# Side-chain preferences of a minibinder against a YwqJ-like deaminase

A lone tryptophan, set among arginines, lysines and proline-bearing loops, distinguished the site examined on the YwqJ-like deaminase of an unclassified Veillonella. All structures and binding outcomes described here were predicted by computation, and none came from an assay.

Target sequence: MMGGTNFYQFAMNALGWIDPLGLSKKGVKAIIKTISGIIAEGFSTKVKGKRGKIHPVVQEAYDKVPARRRSPFHCKCGEADALSRIAEDADARTISDLRKIVKNGTSEAYDLADGTLKAPCSSCAWVLKFLRMKGKK

Starting 66-residue minibinder: VKLEDLDFKDQDEWYEFILANLSPRDQRRFRRLLKSGEYSESWFDEYFRLFDKMYDRLEARAKAKQ

In the starting model, the binder's third helix laid aromatic side chains around target Ala125 and Trp126, while its acidic residues paired with target Arg68, Arg69 and Lys129. The binder's N-terminal region met the target loop from Arg70 to Phe73. Each design was compared with the incumbent, the best sequence so far.

## The third helix and its flanking loops

For the E4F/G37Q/F48R variant, the interface was predicted to bind far worse. Binder Glu4 had formed a salt bridge with target Arg70, Gly37 a backbone hydrogen bond with target Lys136, and Phe48 had nestled among target Arg69, Ser122, Ala125 and Trp126. The variant could not be placed reliably, so repulsion between binder Arg48 and target Arg69 remained only a possibility.

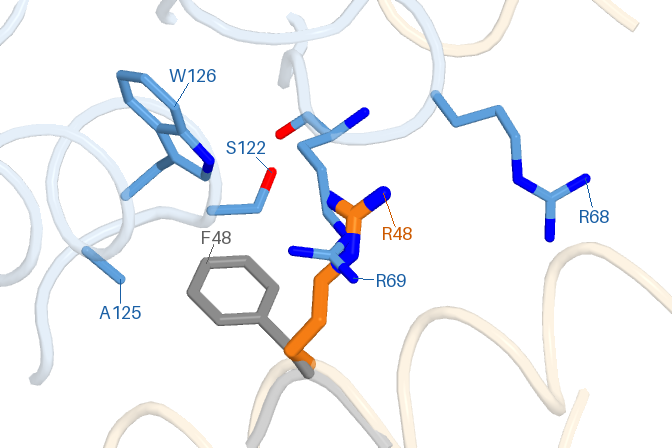
F48R laid onto the earlier pose, with the old side chain gray, the new one orange, and target residues including Arg69 and Trp126 blue. These views use one predicted model apiece and draw its polar contacts as dashes; the text goes by what most predictions agree on, which may be fewer bonds.

The K9E/F44M/Y55G variant was a far weaker predicted binder than the incumbent. It too lacked a dependable pose. The substitutions removed rings that had rested against target Ala125, Leu128 and Lys129 (binder Phe44) and target Arg68 (binder Tyr55), and glycine may also have destabilized the helix.

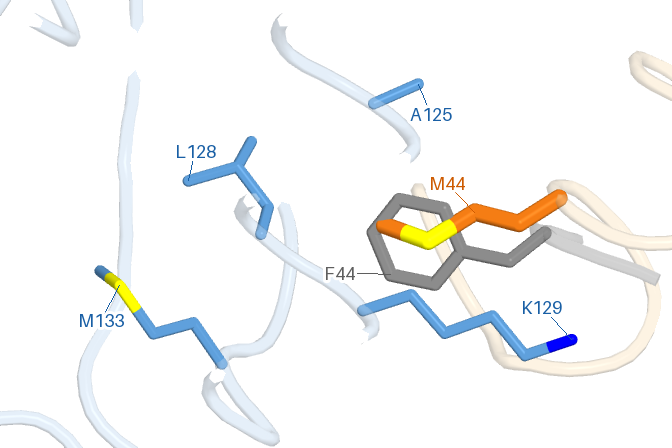
F44M beside target Ala125, Leu128 and Lys129.

The next design introduced L6W/Y39N/F48S, and the computed outcome was a steep decline. Binder position 6 stayed peripheral. Binder Asn39 kept the backbone bond to target Gly135 but lost target Pro120 and Lys134, while Ser48 only grazed target Arg69. Either missing ring could have contributed.

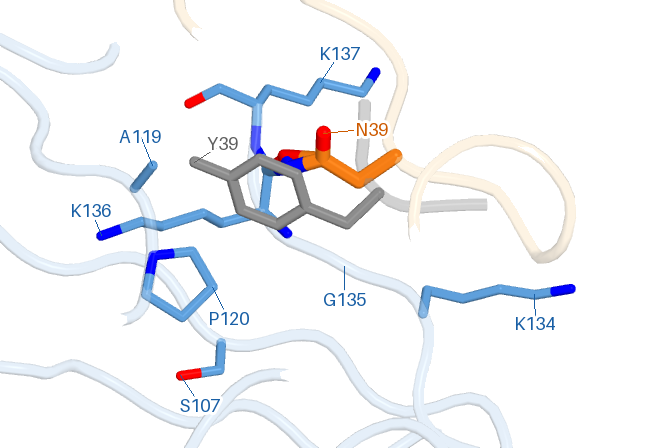
Y39N near target Pro120, Lys134 and Gly135.

Once F48H was introduced alone, the binder became weaker in the prediction. Histidine retained target Arg69, Ala125 and Trp126, even hydrogen bonding to the tryptophan's backbone, but lost Ser122. The new bond apparently did not compensate for a smaller, more polar ring.

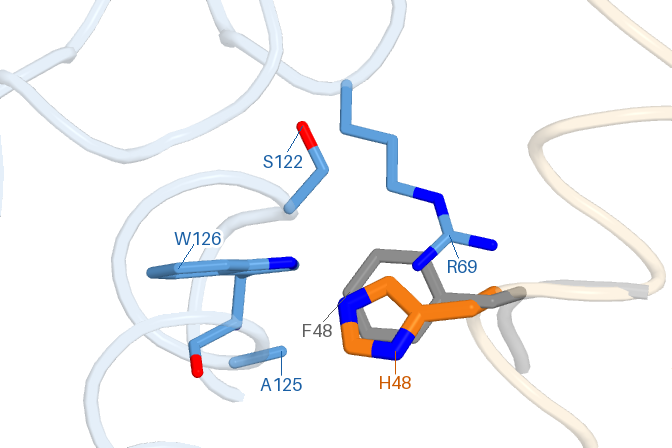
F48H among target Arg69, Ser122, Ala125 and Trp126.

The binder was next modified through E38D, and its predicted affinity held about steady. The shorter loop residue settled against target Lys137, which glutamate had only brushed, while binder Tyr15 and Tyr47 lost hydrogen bonds to target Ala119 and Pro120, respectively.

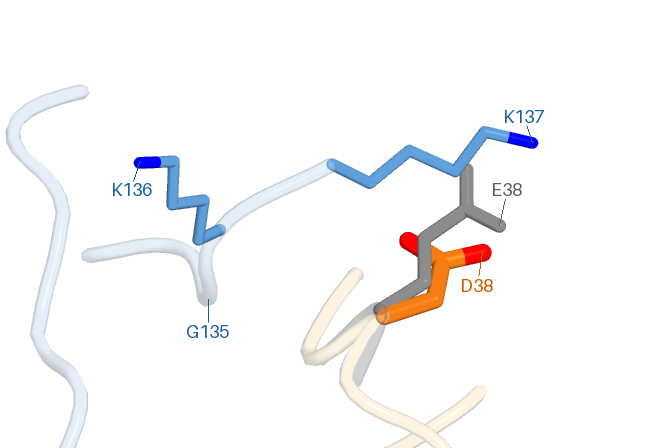
E38D alongside target Gly135, Lys136 and Lys137.

For the F48I variant, modelled binding was far worse. Isoleucine reached only target Arg69, giving up Ser122, Ala125 and Trp126. Since histidine had cost less, a flat ring spanning this surface seemed to matter more than hydrophobicity alone.

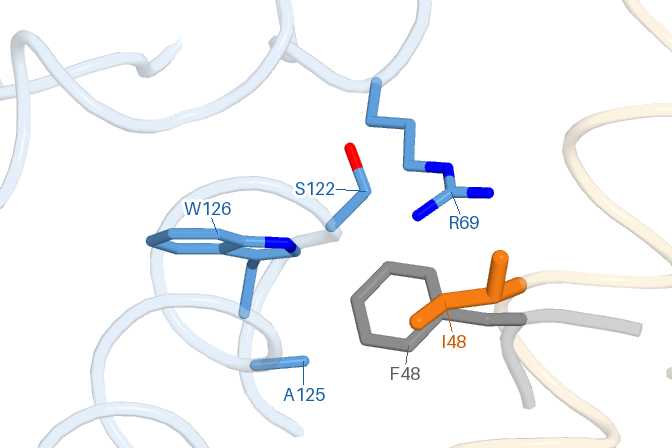
F48I among target Arg69, Ser122, Ala125 and Trp126.

The E4W/L6M/F44W design was a weaker predicted binder than the incumbent. Binder Trp4 lay against target Ala67 and Arg70 without the former salt bridge, Met6 remained marginal, and Trp44 exchanged target Leu128 for Pro120. The larger rings may have fitted less well, but their effects were not separated.

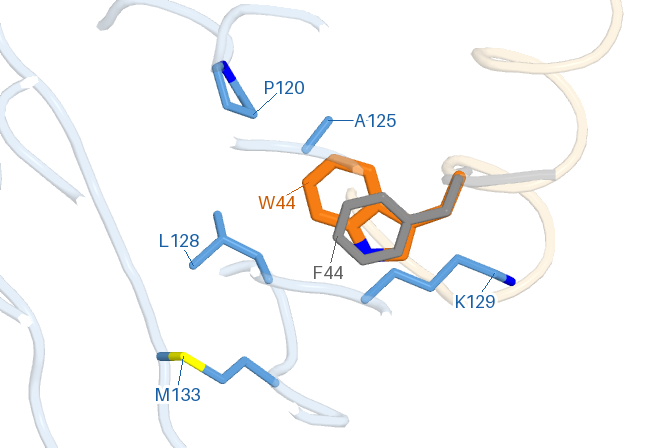
F44W with target Pro120, Ala125, Leu128 and Lys129.

With Y39I/F48W/F51M, the computed outcome was a large decline. Binder Trp48 kept the partners of phenylalanine, but Ile39 lost target Lys134 and Gly135, including the backbone bond, and Met51 lost target Arg69. The salt bridge from binder Asp12 to target Lys118 also disappeared, suggesting widely distributed damage.

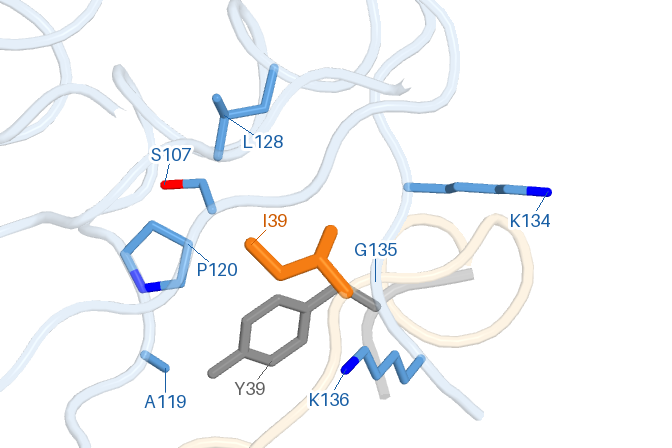
Y39I near target Pro120, Lys134 and Gly135.

Once Y39W/F48W/D56Q was introduced, the binder was expected to be weaker. Binder Trp39 extended its reach to target Glu108 and Ala119, and Trp48 preserved the existing contacts, but neutral Gln56 surrendered the salt bridge to target Arg68. Broader aromatic contact was evidently no guarantee of improvement.

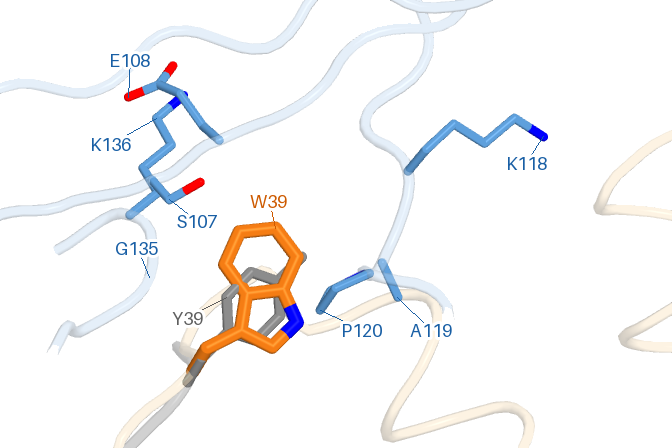
Y39W near target Glu108, Ala119, Pro120 and Gly135.

## The N-terminal region and the arginine patch

The binder was modified through K9D/W14F/S36R, and its predicted affinity was essentially unchanged. Binder position 9 bonded to target Lys46 through its backbone, which plausibly explained why the bond survived charge reversal. In the binder's first helix, Phe14 covered target Ser71, Pro72 and Phe73 as tryptophan had, while binder Arg36 found no stable partner.

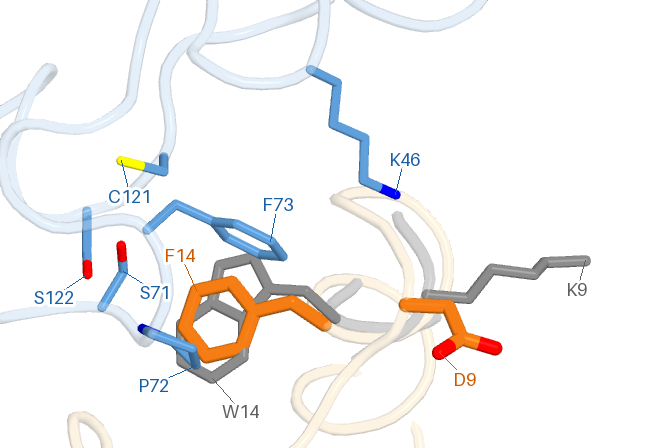
W14F and K9D with target Lys46, Ser71, Pro72 and Phe73.

The next design carried L3Y/E4D/D52E, and modelled binding declined. Binder Tyr3 stayed marginal, and Glu52 paired with target Arg68 as well as Arg69. However, binder Asp4 lost target Arg70, perhaps for want of length, and Tyr39 lost its backbone bond to target Gly135.

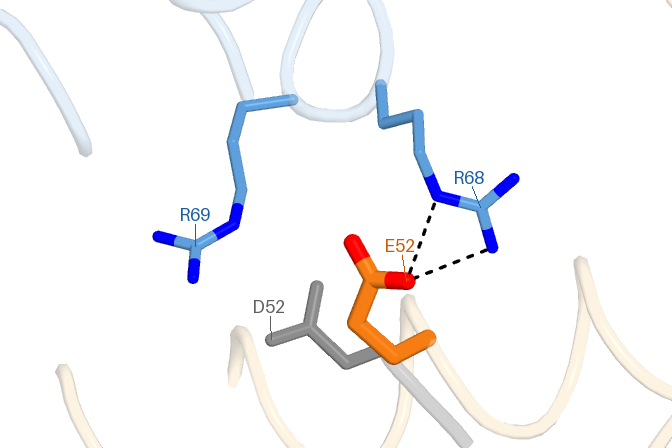
D52E facing target Arg68 and Arg69.

## The aromatic face of the third helix

For the F44Y variant, the interface was predicted to bind better, and this design became the incumbent. Tyrosine preserved the contacts with target Ala125, Leu128 and Lys129 and added a hydrogen bond to the backbone of target Met133. Its hydroxyl probably supplied a polar anchor without disturbing the ring's fit. Elsewhere, binder Asp52 gained a salt bridge to target Arg68, while Tyr39 lost its bond to target Gly135.

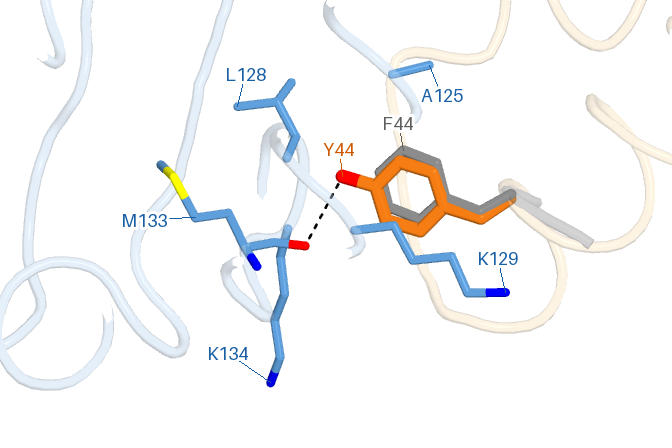
F44Y beside target Ala125, Leu128, Lys129 and Met133.

The L34W/F48M/Y55T variant was a far weaker predicted binder than the new incumbent. Binder Trp34 gained contact with target Ala119, and Thr55 bonded to the backbone of target Arg68. Against this, binder Met48 lost target Ala125, and Tyr44 lost its bond to target Met133. The result was consistent with a ring preference at position 48, without isolating it.

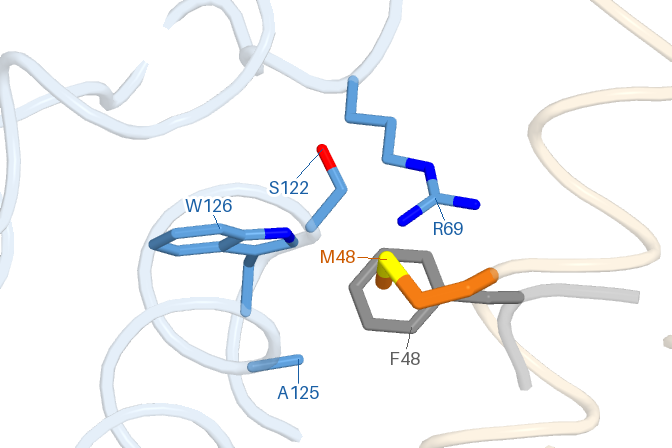
F48M among target Arg69, Ser122, Ala125 and Trp126.

## The rim and centre of the interface

When E4W was made alone, the computed outcome was a decline. In the incumbent, binder Glu4 touched target His74 and formed a salt bridge with target Arg70. Tryptophan lost both interactions and lay against target Ala67 and Arg70, suggesting that this loop suited a slimmer, polar side chain.

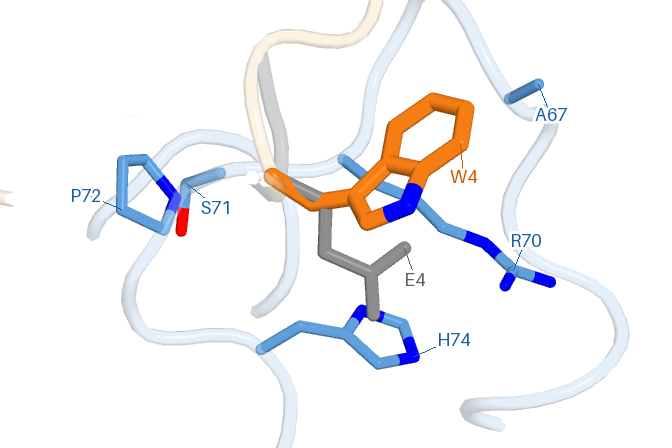
E4W near target Ala67, Arg70 and His74.

Once E4Q/Q11E/E38Y was introduced, the design became a tighter predicted binder, and these substitutions were carried forward with F44Y. Binder Gln4 retained target Arg70 and His74 without a salt bridge, and Glu11 kept target Phe73. Binder Tyr38 rested against target Lys134 and Lys137, where glutamate had merely skimmed Lys136. Aromatic rings can lie favorably along lysine chains, although no substitution could be credited individually.

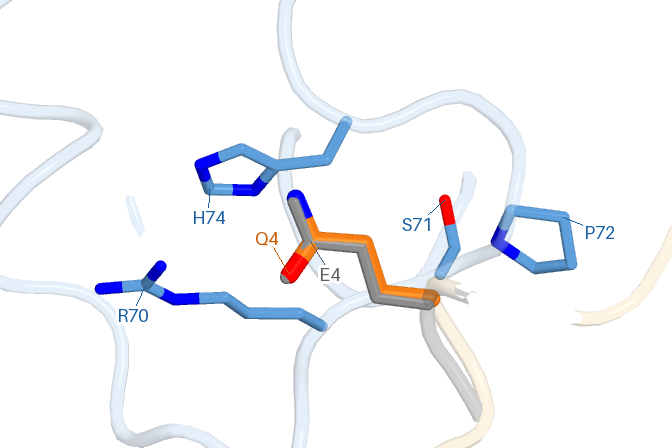
E4Q near target Arg70, Pro72 and His74.

The incumbent was modified through D10S/Y47E/F48W, and its predicted affinity fell sharply. Binder position 10 remained peripheral, but Glu47 lost tyrosine's hydrogen bonds to the backbone of target Pro120 and Ser122, and its contact with target Ala125. Although binder Trp48 bonded to target Arg69, the pose shifted and Gln4 left target Arg70 and His74. Binder Tyr47 may therefore have helped to hold the helix in register.

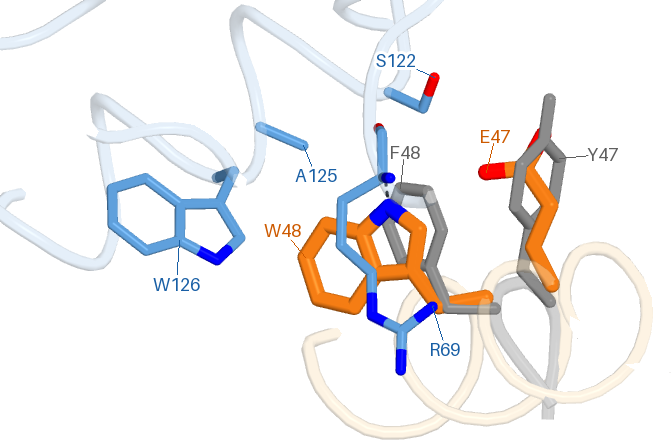
F48W and Y47E, with the old binder laid onto the new pose, beside target Arg69, Ser122, Ala125 and Trp126.

## The interface as a whole

The best design carried E4Q/Q11E/E38Y/F44Y. Its interface was modelled confidently, and it was predicted to bind far better than the start.

Final sequence: VKLQDLDFKDEDEWYEFILANLSPRDQRRFRRLLKSGYYSESWYDEYFRLFDKMYDRLEARAKAKQ

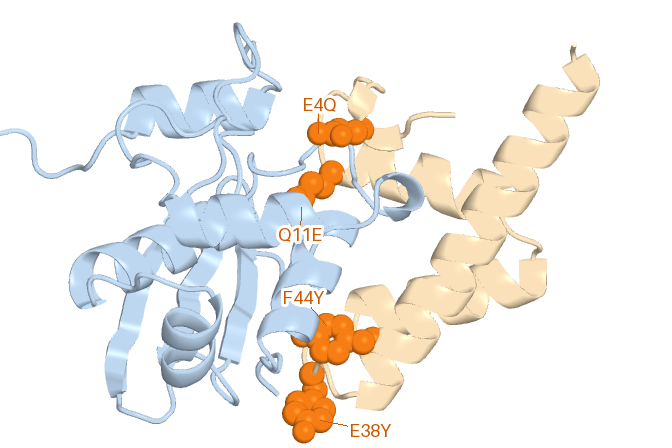
The final complex, with the target pale blue, the binder pale orange, and side chains that differ from the start as orange spheres.

The predictions favored an aromatic helical face bordered by acidic residues. Single substitutions gave the clearest evidence: phenylalanine at binder position 48, spanning target Arg69 and Trp126, and tyrosine at 44, reaching the backbone of target Met133. Combined substitutions supported, less directly, binder Tyr38, Tyr39 and Tyr47. Binder Asp45, Asp52 and Asp56 remained paired with the target's basic residues, while position 14 appeared to accept tryptophan or phenylalanine and position 4 glutamate or glutamine.

The predictions disfavored tryptophan at binder position 4 and designs that stripped rings from the third helix. Above all, they favored keeping binder Phe48, since every design that replaced it, alone or in combination, was computed to bind worse.